# Tuning a minibinder against a Nitrospira VapC toxin

The target is a VapC family toxin from a type II toxin-antitoxin system in Nitrospira. Its site is mostly helical, with nonpolar side chains bordered by acidic and basic ones, and a 94-residue minibinder meets it mainly through helices 4 and 5 and the loop between them. All structures and effects on binding here are computed, and none has been tested experimentally.

Target: MTGLDTKVLVRYLVQDAPAKSKAATQLIEKQCSQENPGFLNHLVLCETLWILEGCYRQTKETLVKTIEHVLRVAQLRVEDPQLVWQALDDYRKSRADFADHLLSRMNGGHDCTTTVTFDRDAGKSPGFSLLQ

Starting binder: GEEENAEVDRLAEAGIAAAEAGRPSTMETVKRISRRLAESDVFLDRLSAVDPDAERPFKSFVRGAAHFDPEEDPDILPILADIAADFFGMVRDN

The two are predicted to dock like this:
Amino acid sequence: MTGLDTKVLVRYLVQDAPAKSKAATQLIEKQCSQENPGFLNHLVLCETLWILEGCYRQTKETLVKTIEHVLRVAQLRVEDPQLVWQALDDYRKSRADFADHLLSRMNGGHDCTTTVTFDRDAGKSPGFSLLQ
Amino acid sequence: GEEENAEVDRLAEAGIAAAEAGRPSTMETVKRISRRLAESDVFLDRLSAVDPDAERPFKSFVRGAAHFDPEEDPDILPILADIAADFFGMVRDN
């Protein structure tokens, strides 16, 4: 199983750097398989969405579809995919970031009753408490 | 207060000038100013007053842009500069 970093995933998804994007595509589509997948952890997913939203101006609708696609690709394995699906559902209903919702779900898995934050959008969401 | 607003005005103007210069070295200035402004409630309130949906994309820009090195990623620099100038301009112009 091969771990994939953020820039490898971004080059694969965006196809914006011809040589690097071809290398990422070859890795994921020809070397990864259901039996030997590329691994994506939660950090890589959060960083990927920040890059896609902030640097490539992708819409929330596109970001949601991207995570859904990644979760369904046989060549890719996502860390704790149930938490990712739950965070994605939270993200659809909220102005807060996907990373905020994944953080809240991860903390809930460790018996946290709330996650305290200074972030005003996250603080309005279920599972958070705003600290001033 | 007025000192905090004046500082935000100075940083936004300096950020626009750095973005318009378009060099790798000035992109590091753009990133530094962006990180500082992301920590400013005054800047974020003024940004949200212009566009209530702008705060999350701005914070994502600050975090996402950190992944690009001007030496290794030259093709995205004009794009990042334009994005930064748009955010800074929203506050400067309003």

Substitutions are always in the binder, and each variant is built on and compared with the best design so far.

## 1. I83→Y

For I83→Y, the prediction is a large loss of affinity. In helix 5, isoleucine rests against target C55 and R57, whereas tyrosine lies against target G54 and R57. The ring is probably too bulky for this spot.

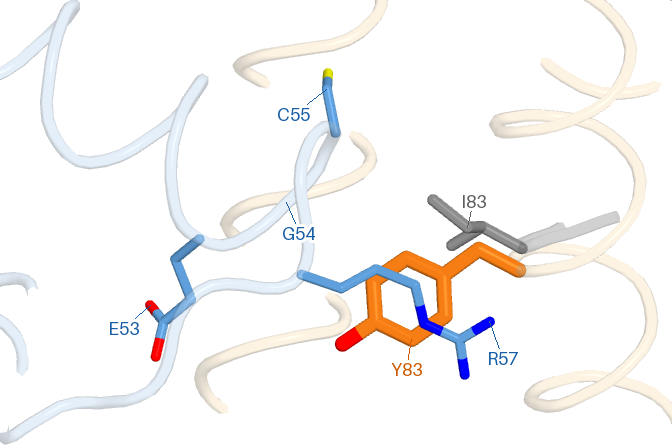
I83→Y near target G54, C55 and R57, with the old side chain gray, the new one orange and target residues blue. Dashes in these pictures mark polar contacts in a single prediction; the discussion ignores those that don't recur across predictions.

## 2. F61→G

F61→G is predicted to impair binding severely. The helix 4 phenylalanine covers target G54, which glycine only grazes, and binder F68 also loses target C55 and Y56. Removing the ring likely leaves a cavity and loosens the helix.

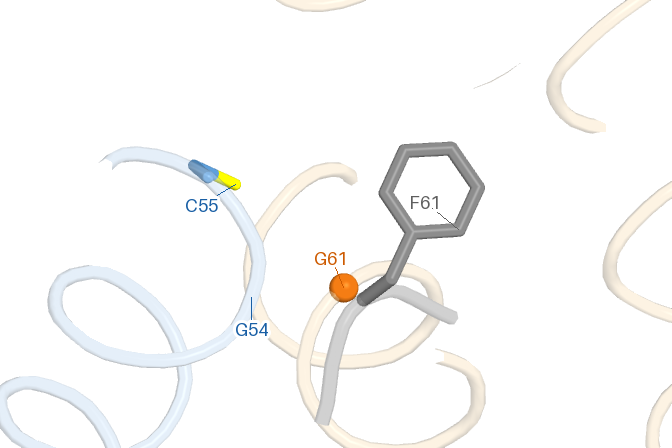
F61→G beside target G54 and C55.

## 3. E55→M, R63→A, E72→N

The computed call on E55→M, R63→A and E72→N is strongly unfavorable. The helix 4 substitutions remove salt bridges to target R120 and D97, respectively, while loop residue N72 gains a backbone hydrogen bond with target K20. Binder D45 also loses its bridge to target R120. No one substitution can be singled out.

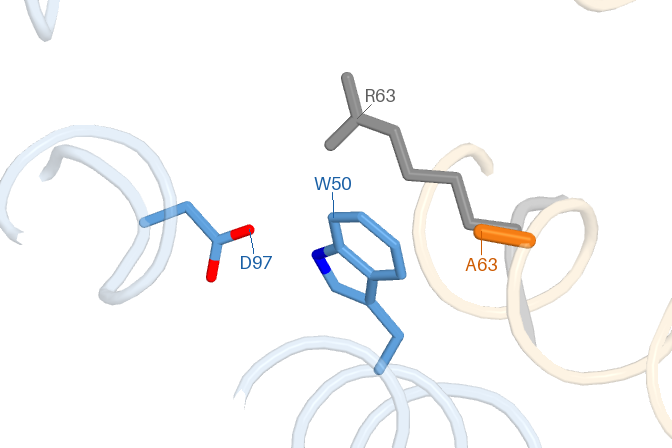
R63→A beside target W50 and D97.

## 4. S60→Y, R63→F, D86→W

With S60→Y, R63→F and D86→W, the modeled binder grips much worse. In helix 4, Y60 hydrogen-bonds to target W50 and D97, and F63 lies against target E47, W50 and I51. But the salt bridges from position 63 to target D97 and from 86 to target R57 disappear. Aromatic contact seems a poor exchange for charge pairing here.

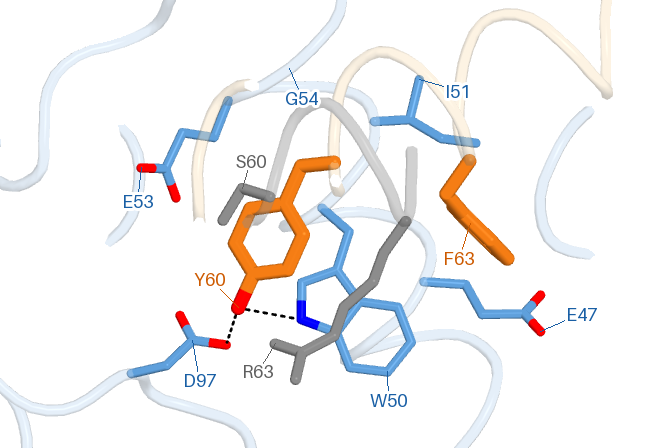
S60→Y and R63→F near target E47, W50, I51, E53 and D97.

## 5. I83→V

In silico, affinity with I83→V is on par with the best design so far, still the starting binder. Valine keeps target R57 but loses C55. Since tyrosine also loses C55, its penalty more likely comes from size than from that missing contact.

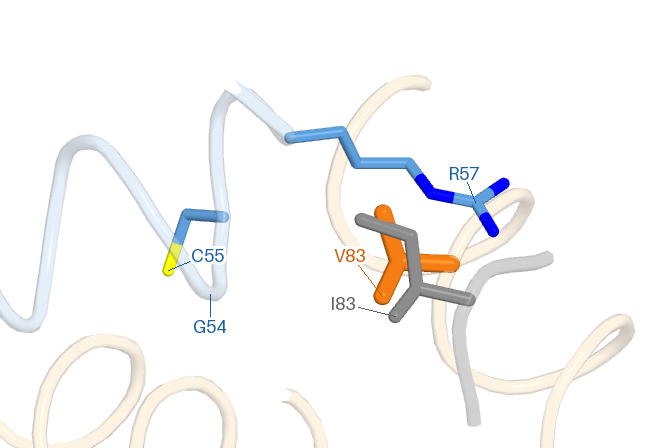
I83→V near target C55 and R57.

## 6. A65→D

The A65→D variant is predicted to perform far worse. Both side chains only brush target C55 from helix 4, yet the binder shifts position, losing its hydrogen bonds to target R95 and a salt bridge to target R120. Aspartate may be costly to bury or may weaken the helix.

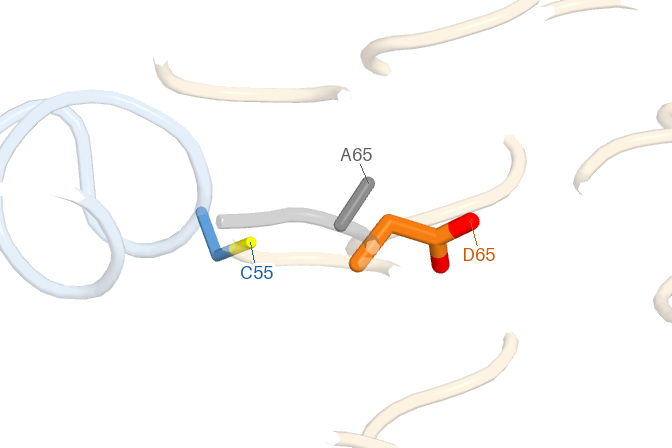
A65→D beside target C55.

## 7. A65→R

For A65→R, the predicted affinity is essentially unchanged. Arginine also just skims target C55. Neither size nor charge as such therefore seems to be aspartate's problem, which points toward its negative sign, short reach or poor helix propensity.

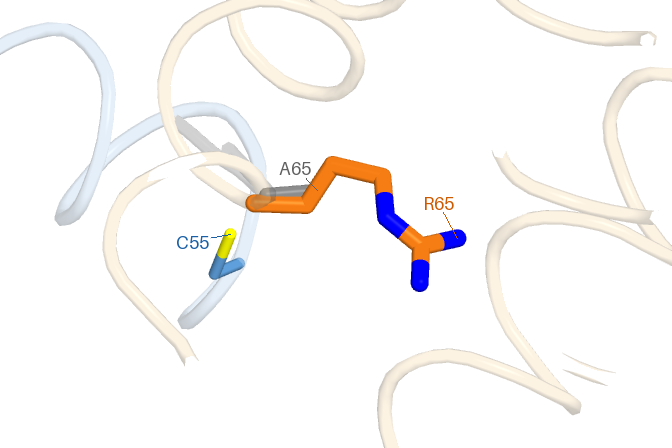
A65→R beside target C55.

## 8. L44→F, P52→A, I76→L

Together, L44→F, P52→A and I76→L are expected to impair binding. Position 44 in helix 3 gives up a marginal contact with target R120, and loop position 52 keeps its backbone hydrogen bond to target R95. In helix 5, leucine scarcely reaches target Y56, where isoleucine sat snugly. That looser fit is a plausible cause, though it is not isolated.

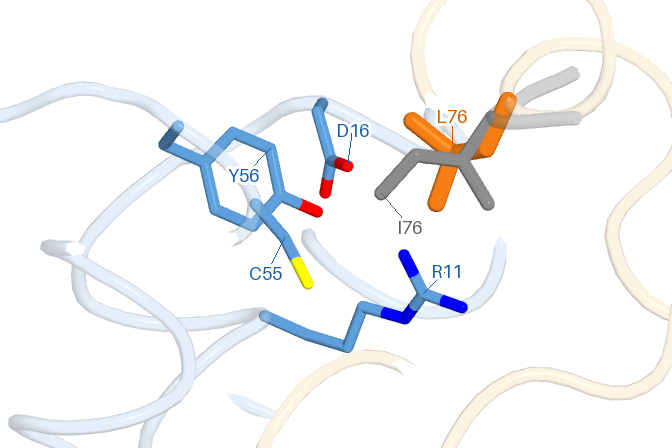
I76→L near target R11, D16 and Y56.

## 9. T29→S, P57→R, S60→N

The modeled verdict on T29→S, P57→R and S60→N is unfavorable. Position 29 stays off the interface. The binder's new R57 leans on target E53, and N60 adds a hydrogen bond to target D97 but fits less closely against E53. Binder F68 also loses target C55 and Y56, so the local gains may disturb packing farther along.

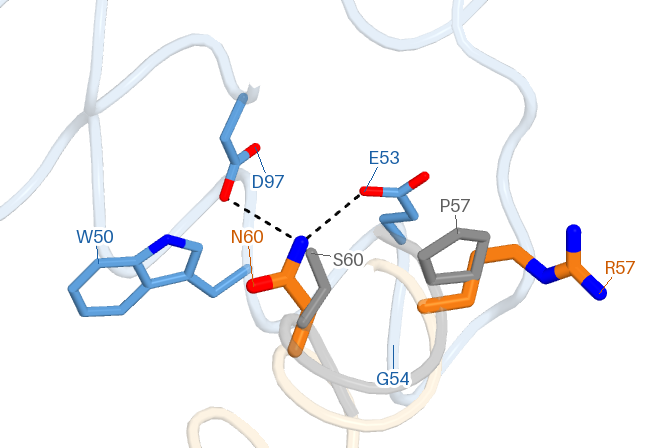
S60→N and P57→R near target W50, E53 and D97.

## 10. S60→D, I76→V, L80→K

With S60→D, I76→V and L80→K, the predicted grip is much weaker. Aspartate replaces serine's hydrogen bond to target E53 with a negative charge close to both E53 and D97. V76 largely withdraws from target Y56, while K80 adds a hydrogen bond to the target C55 backbone. Repulsion and looser packing probably both contribute.

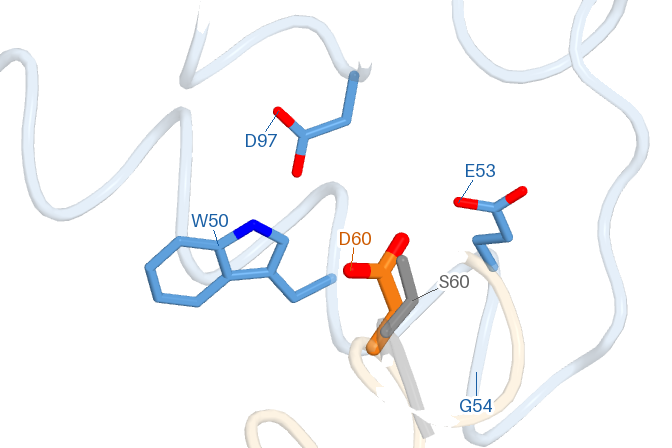
S60→D near target W50, E53 and D97.

## 11. D53→E, R56→M, D86→E

Computed affinity declines with D53→E, R56→M and D86→E. The new glutamates preserve the salt bridges to target R95 and R57, respectively. Methionine in helix 4 still touches target E53 and D97, but lacks arginine's salt bridge to E53 and hydrogen bond to the target R95 backbone. That makes it the likeliest cause.

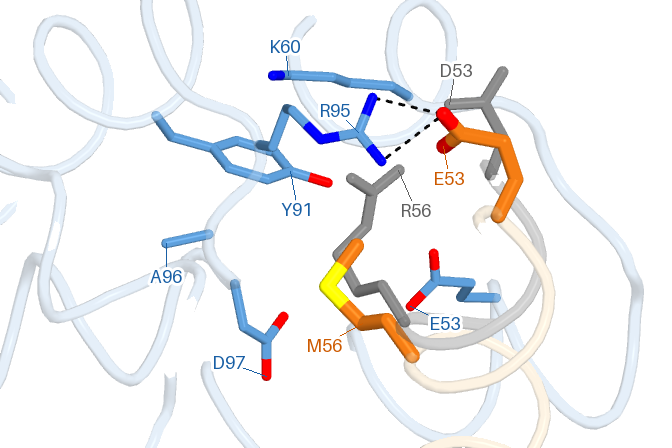
R56→M and D53→E near target E53, R95 and D97.

## 12. E55→M, R63→A, F68→M

The variant with E55→M, R63→A and F68→M is predicted to perform about as well as the best design so far. Loop residue M68 keeps target C55 and Y56 but gives up K7 and I51. The salt bridges from binder positions 55 and 63 vanish as in variant 3, so their loss need not be costly. E72→N may be harmful there, or M68 may compensate here; the contacts do not settle it.

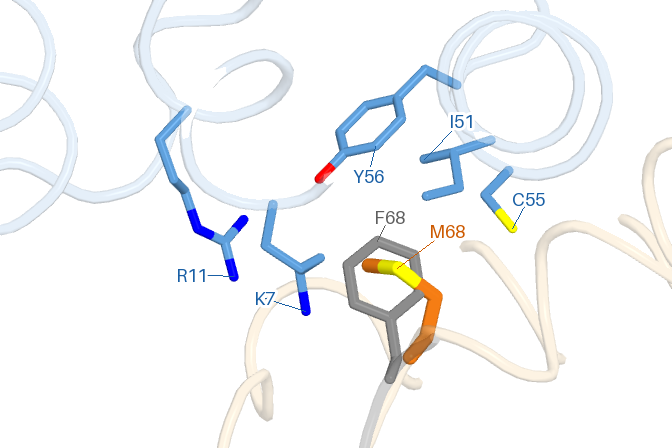
F68→M near target K7, I51, C55 and Y56.

## 13. D82→E

D82→E has no appreciable effect on modeled binding. The helix 5 aspartate only grazes target R57, and glutamate makes no lasting contact, as fits a peripheral position. Binder D45 loses its bridge to target R120 without evident cost.

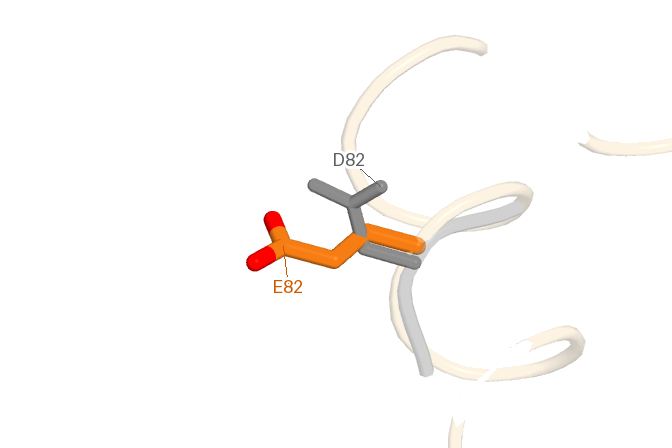
D82→E, with no target residue close enough to be drawn.

## 14. P57→I

The computed call on P57→I is favorable, and it is carried forward. Proline only brushes target E53 and G54, whereas isoleucine settles against E53. Binder P52 trades its hydrogen bond to target R95 for packing contact. Arginine also reached E53 in variant 9, but its companions obscure its effect. Isoleucine may combine a good nonpolar fit with a more regular helix 4.

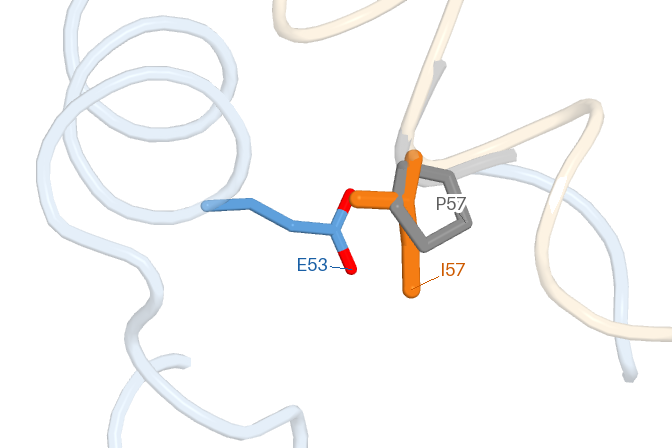
P57→I beside target E53.

## 15. S25→D, I79→Q, G89→R

With S25→D, I79→Q and G89→R added to P57→I, the binder is predicted to grip better, and all three are kept. In helix 5, glutamine hydrogen-bonds to the backbone of target C55, which isoleucine hardly reached. Positions 25 and 89 make no persistent target contact, though replacing glycine could stabilize helix 5. The hydrogen bond is an attractive explanation, but it is not tested alone.

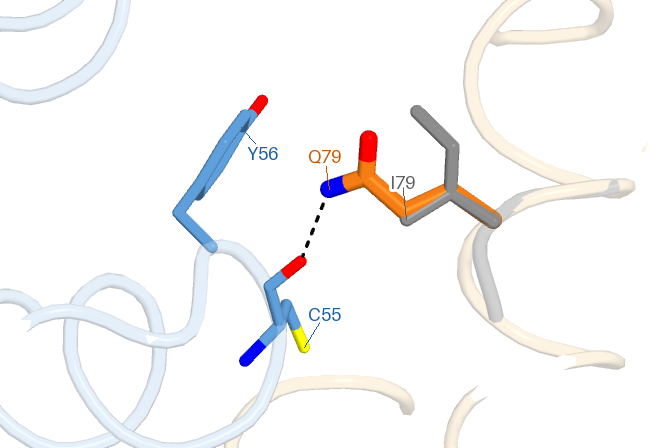
I79→Q near target C55 and Y56.

## 16. D45→S, R56→F, L80→F

In silico, affinity falls sharply with D45→S, R56→F and L80→F. Serine drops the salt bridge to target R120, and F80 retains target C55. F56 lies against target E53 and D97 without arginine's polar bonds, while binder K59 and S60 lose their links to target D119 and E53. As in variant 11, replacing binder R56 looks costly, although other substitutions again accompany it.

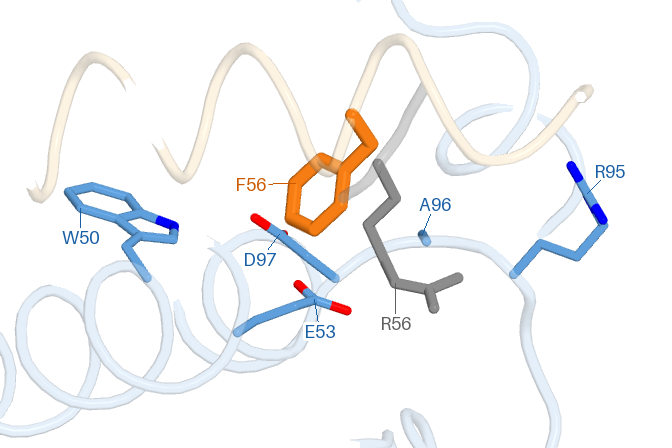
R56→F near target E53, R95 and D97.

## The best design

The best design is variant 15, carrying S25→D, P57→I, I79→Q and G89→R. Its interface is modeled with confidence, and it is predicted to bind far better than the starting binder.

Final binder: GEEENAEVDRLAEAGIAAAEAGRPDTMETVKRISRRLAESDVFLDRLSAVDPDAERIFKSFVRGAAHFDPEEDPDILPQLADIAADFFRMVRDN

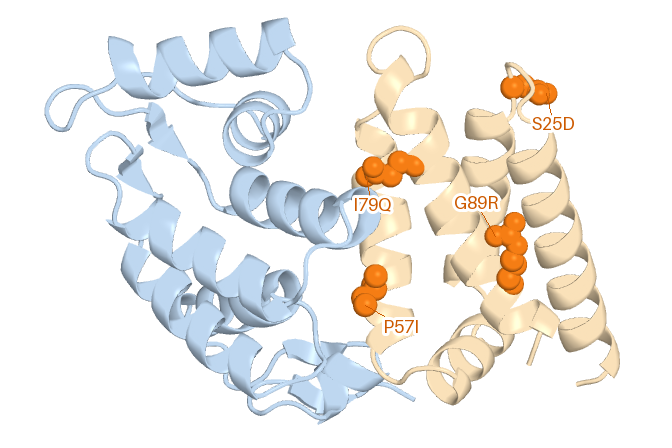
The final complex, with the target pale blue, the binder pale orange and side chains that differ from the start as orange spheres.

## What this target wants

The predictions favor close nonpolar packing over target G54, C55 and Y56. On the binder, that means an aromatic ring at 61, phenylalanine or perhaps methionine at 68, isoleucine at 76, leucine at 80, and isoleucine or valine at 83. Isoleucine at 57 adds contact with target E53, and glutamine at 79 can bond to the target C55 backbone.

Around this core, the models favor arginine at 56 and a small, neutral serine at 60, both engaging target E53. The best design also pairs binder D53 with target R95, K59 with target D119, D73 with target K7 and R11, and D86 with target R57, although none of these is tested alone. Bridges to target R120 appear dispensable.

The clearest things to avoid are glycine at 61, aspartate at 65 and tyrosine at 83. Combined substitutions also argue, less firmly, against an acid or a larger side chain at 60 and a nonpolar replacement for binder R56.